# Shaping a nanobody against Providencia yciN

The target is protein yciN from Providencia.

Target sequence: MQDNIQYITKDKLIEKANKIIQEHDDFIHGMFVDSVEQHRDTLVFKGEFFLDANGIPTTKSTAAFNMYKHLSHILSAQFHLK

Starting nanobody, numbered sequentially: QVQLQESGGGLVQAGGSLRLSCTVSGRTSSDFILGWFRQAAGKGREFVAAMDWSGLYPYHTDSVKGRFTISKDSAKNTMYLQMNSLKPEDTAVYYCAHSPWVYSNSGGTLFSNWGQGTQVTVSS

All structures and outcomes here are computed, not measured, with each effect judged by comparing predicted interfaces.

## Binder CDR2 and CDR3

The starting design, the first parent, has no reliable pose to assign contacts from. What do L56->M in CDR2 and T109->H in CDR3 do?

Prediction: Binding is improved, and this candidate becomes the parent. H109 grazes target D52, P57 and T59, while M56 finds no steady partner. Such faint contacts hardly explain the gain.

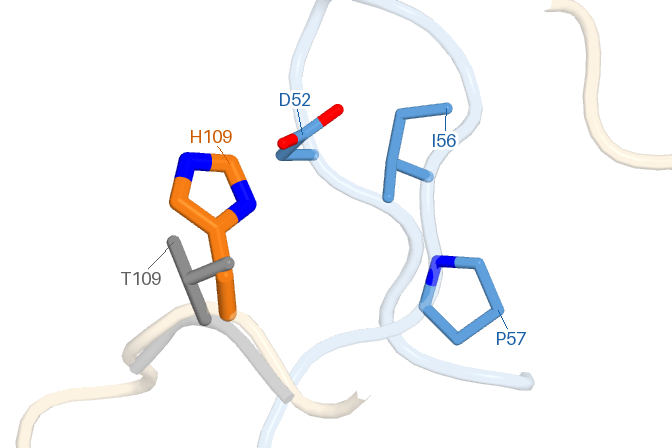
T109->H near target D52, I56 and P57, with the old side chain gray, the new one orange and target residues blue. Each close-up shows one of several predicted models, with close polar atoms joined by dashes; the description keeps to bonds found in a majority of the models.

Binder Y59 in CDR2 rests on target F49, and binder H109 touches the target only lightly. How do Y59->W and H109->V fare?

Prediction: Affinity decreases, and the parent stays. The candidate has no dependable pose, and either replacement could be responsible.

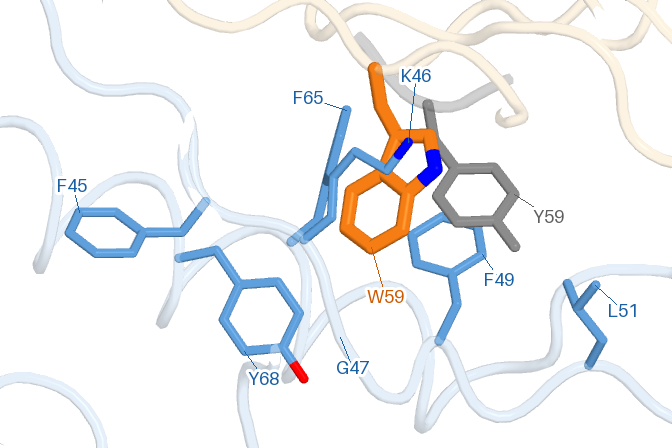
Y59->W near target F49, L51, F65 and Y68.

Binder F32 in CDR1 has no steady contact. In CDR2, S54 brushes target K69, while Y57 packs against target Y68 and hydrogen-bonds to the target's F45 backbone. What follows from F32->Y, S54->E and Y57->V?

Prediction: This is a better predicted binder, and all three replacements carry forward. E54 forms a salt bridge with target K69, V57 nestles against target F49, F65, Y68 and K69, and Y32 remains unengaged. Binder Y59 gains target L51, while framework F37 and F47 lose contacts. Charge pairing and compact hydrophobic packing probably help, though neither is isolated.

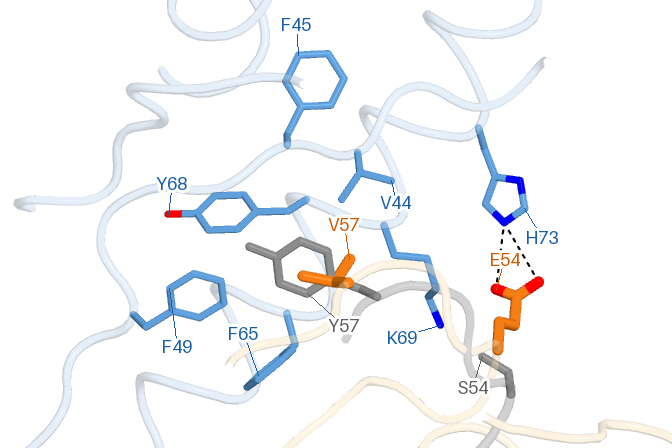
Y57->V and S54->E near target F49, F65, Y68, K69 and H73.

Binder Y59 now lies against target F49 and L51. What does Y59->W do alone?

Prediction: It is very harmful, leaving no reliable pose, and is dropped. Tryptophan's larger ring may not fit the space that tyrosine fills.

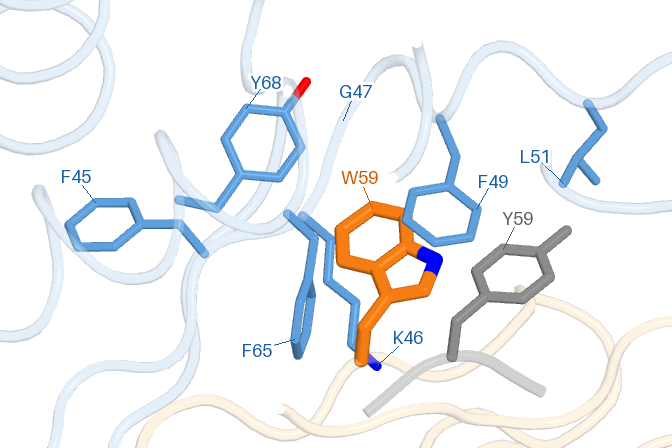
Y59->W beside target F49, L51, F65 and Y68.

## The CDR loops and target P57 to K69

In CDR3, G108 hydrogen-bonds through its backbone to target T59, H109 grazes that residue, and S112 has no steady partner. What about G108->E, H109->V and S112->F?

Prediction: Binding is greatly reduced, so the parent remains. No convincing pose emerges. Glutamate could disturb the close backbone approach to target T59, but valine at binder 109 also appeared in an earlier poorer candidate.

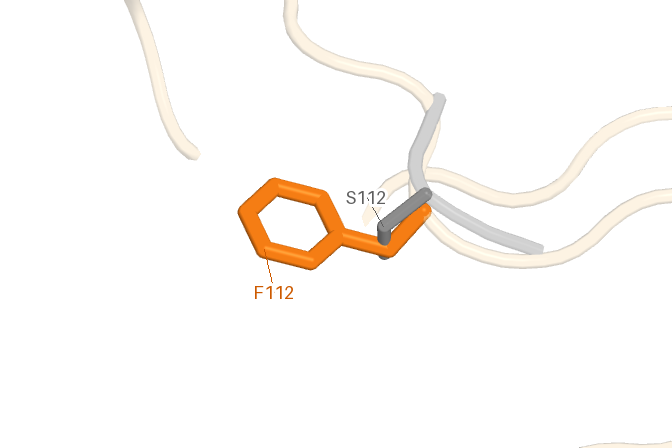
S112->F laid onto the parent's pose, with no target residue close enough to draw.

Binder I33 in CDR1 packs against target T62 and F65, and L110 in CDR3 against target P57, T58 and T59. How do I33->V and L110->F compare?

Prediction: Affinity falls sharply, the pose becomes uncertain, and neither is kept. Both residues remain hydrophobic, so shape may matter: valine could leave a gap, or phenylalanine could crowd the target.

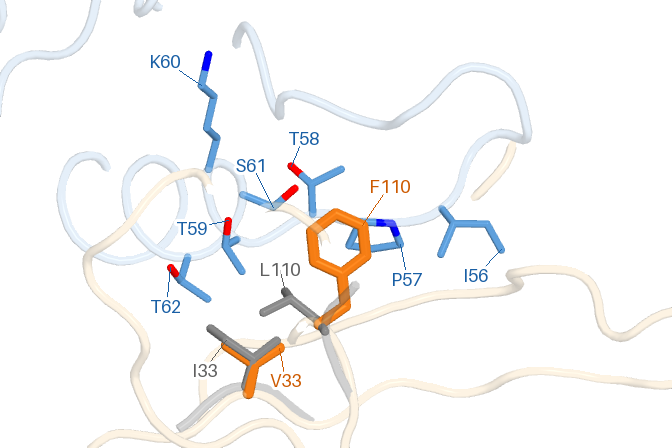
L110->F and I33->V laid onto the parent's pose, near target P57, T58, T59 and T62.

Binder W53 in CDR2 skims target K69. In CDR3, W101 leans on target T62 and N66, and S112 lacks a steady contact. What comes of W53->P, W101->V and S112->F?

Prediction: Affinity increases, making this the parent. F112 meets target P57, P53 grazes target N66 and K69, and binder D31 now packs against target N66. V101 has no steady contact, and binder V102 and Y103 lose interactions. Shedding two bulky rings may let the loops settle, but the credit cannot be divided.

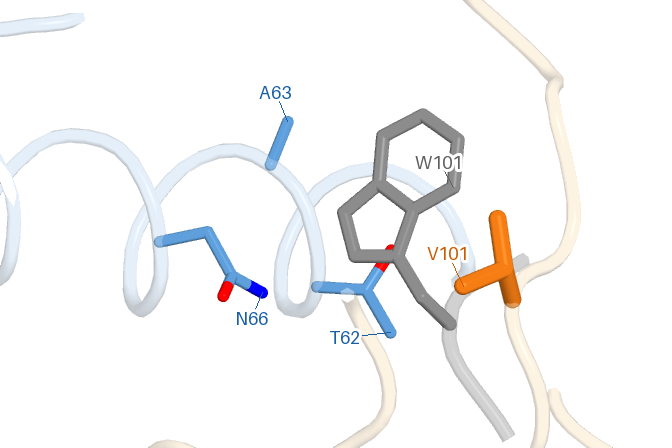
W101->V near target T62, A63 and N66.

Binder D31 in CDR1 contacts target N66. In CDR2, A50 and D52 sit against target F65, with D52 also touching target K69. What happens with D31->N, A50->G and D52->V?

Prediction: This is a much poorer predicted binder and is discarded. V52 keeps both contacts, but N31 and G50 only graze their partners. Binder E54 loses a hydrogen bond to target H73, and binder M56 leaves target K69. Removing two negative charges near a lysine, or alanine's methyl group, could explain it.

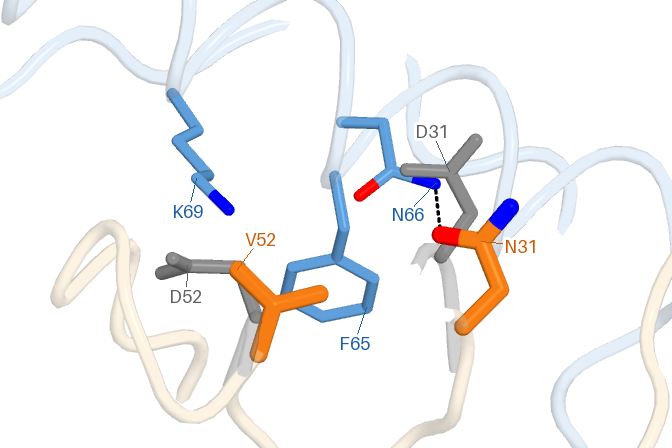
D52->V and D31->N near target F65, N66 and K69.

Binder D31, V102 and F112 pack against target N66, T59 and P57, respectively. What is the effect of D31->Y, V102->A and F112->K?

Prediction: Binding is essentially unchanged, and the parent is retained. Y31 reaches target T62 as well as N66, and binder F111 takes over target P57. A102 and K112 have no steady partners, and binder G108 loses its hydrogen bonds. Gains may offset losses.

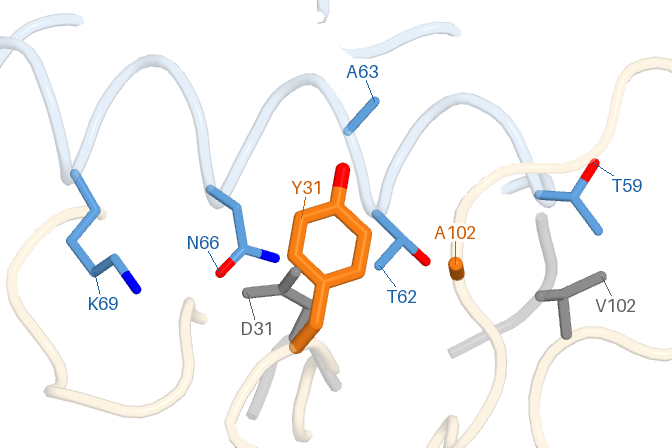
D31->Y and V102->A near target T59, T62, A63, N66 and K69.

## Target F49, L51 and T59

Binder Y59 spans target F49, L51 and F65, while S106 in CDR3 brushes target K60. Where do Y59->D and S106->L lead?

Prediction: Affinity drops steeply, no reliable pose remains, and the parent stands. A short, charged aspartate probably suits this hydrophobic patch poorly, though L106 may contribute.

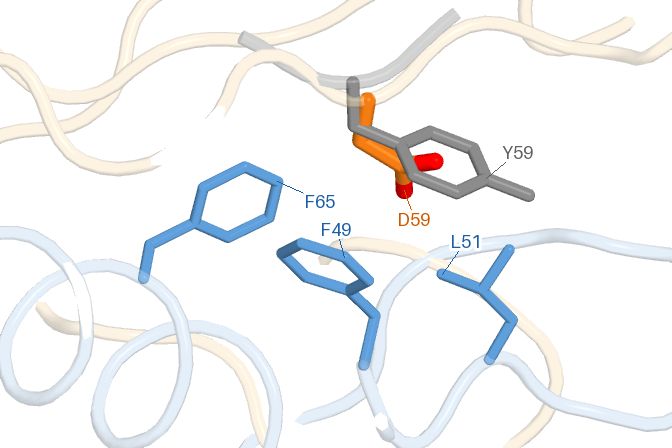
Y59->D laid onto the parent's pose, near target F49, L51 and F65.

Binder S104 in CDR3 rests against target T59. What does S104->Y change?

Prediction: The replacement is harmless but brings no clear gain, and is not adopted. Y104 only skims target T59, while binder S106 gains a hydrogen bond to it. This position seems to have room for a ring.

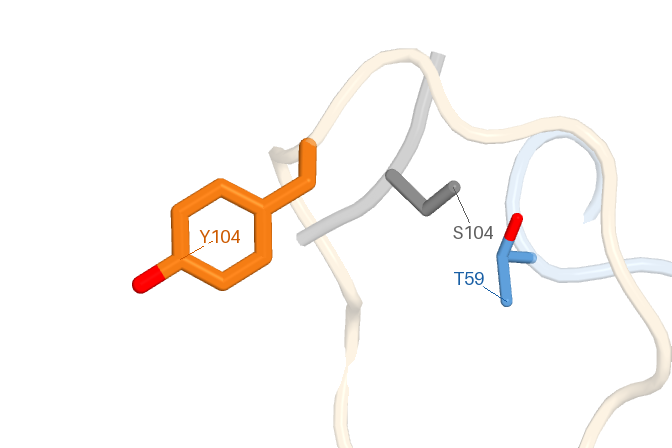
S104->Y beside target T59.

Binder M51 in CDR2 grazes target F65, binder Y59 covers target F49, L51 and F65, and binder L110 lies along target P57 to T59. How do M51->V, Y59->I and L110->H perform?

Prediction: Together they are very harmful and are set aside. The pose is no longer trustworthy. Losing the aromatic ring at binder 59, or putting polar histidine at binder 110, plausibly spoils the packing.

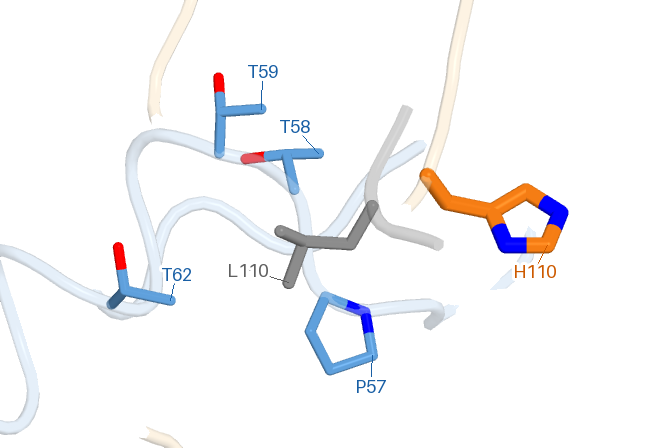
L110->H laid onto the parent's pose, near target P57, T58, T59 and T62.

## Binder CDR2 and the glycines of CDR3

Binder A50 contacts target F65, binder E54 bonds with target K69 and H73, and binder G108 hydrogen-bonds to target T59. What results from A50->V, E54->D and G108->S?

Prediction: Binding is much reduced, leaving the parent in place. S108 preserves the backbone bonds. D54 keeps the salt bridge but misses target H73, and V50 shifts to target F49. Binder N105 gains a contact, while binder D31, I33 and M56 lose some. The shorter acid or the bulkier valine may unsettle the fit along the target helix.

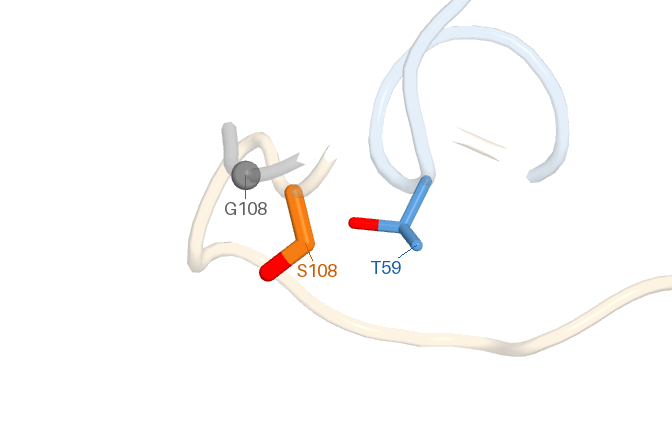
G108->S beside target T59.

Binder P53 lightly touches target N66 and K69. What does P53->G do?

Prediction: The replacement is helpful and enters the parent. G53 makes no steady contact, so contacts do not explain the gain. Glycine's flexibility may help neighboring binder D52 and E54 settle against target K69.

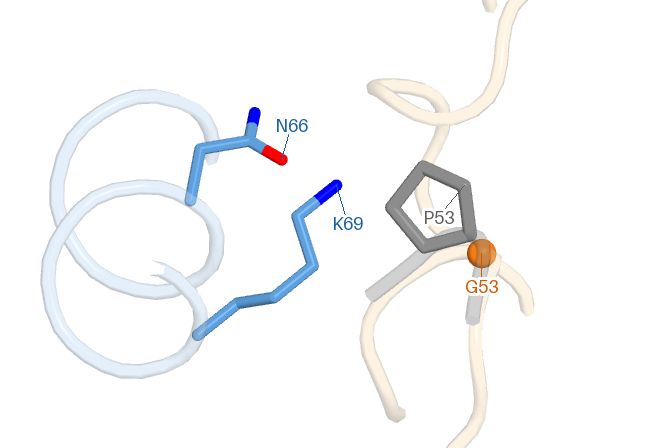
P53->G near target N66 and K69.

Binder A50 meets target F65, binder Y59 meets target F49, L51 and F65, and binder G107 skims target T58 to K60. What about A50->W, Y59->V and G107->V?

Prediction: Affinity decreases greatly, and none is kept. W50 adds target P57, V107 packs against target T58 and K60, and binder P58 and S106 gain hydrogen bonds, but V59 misses target L51. Extra contacts apparently cannot offset the lost ring or possible crowding.

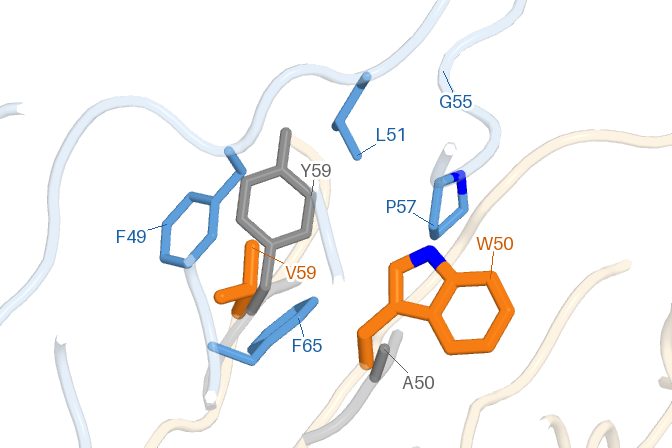
A50->W and Y59->V near target F49, L51, P57 and F65.

Binder M56 lies along target K69, S72 and H73, and binder V57 against target F49, F65, Y68 and K69. Binder G107 grazes target T58 to K60. How do M56->L, V57->Y and G107->D fare?

Prediction: The candidate is a far poorer predicted binder, so the parent holds. L56 merely brushes target V44, Y57 trades target F49 for V44, and D107 has no steady contact. Binder F47 gains target I56, while binder G108 loses a hydrogen bond. Restoring the two original residues may displace CDR2, although D107 could share the blame.

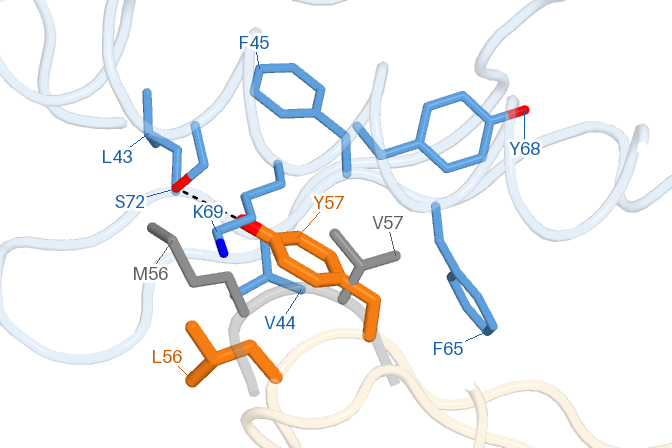
V57->Y and M56->L near target V44, F65, Y68, K69 and S72.

## The whole interface

The best design carries F32->Y, W53->G, S54->E, L56->M, Y57->V, W101->V, T109->H and S112->F. It is a far better predicted binder than the start, with a confidently modelled interface.

Final sequence: QVQLQESGGGLVQAGGSLRLSCTVSGRTSSDYILGWFRQAAGKGREFVAAMDGEGMVPYHTDSVKGRFTISKDSAKNTMYLQMNSLKPEDTAVYYCAHSPVVYSNSGGHLFFNWGQGTQVTVSS

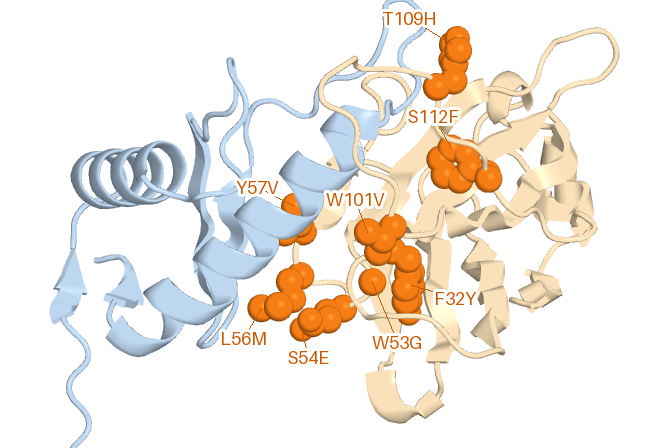
The final complex, with the target pale blue, the binder pale orange and side chains that differ from the start as orange spheres.

The predictions favor close-fitting cover for target F49, L51, F65 and Y68: tyrosine at binder 59, compact valine at 57 and small alanine at 50, supported by I33 and framework F47. Along the target helix, they favor binder D31, D52 and E54 around target K69, with glutamate long enough to reach target H73, methionine at binder 56 and glycine at 53. At target P57 to T59, they favor binder L110 and backbone hydrogen bonds from binder G108, although one candidate loses those bonds without net cost.

The clearest thing to avoid is tryptophan at binder 59. Other replacements there, and those at binder 50, 107 and 110, also accompany large predicted losses, but only in combinations, so those warnings are less certain.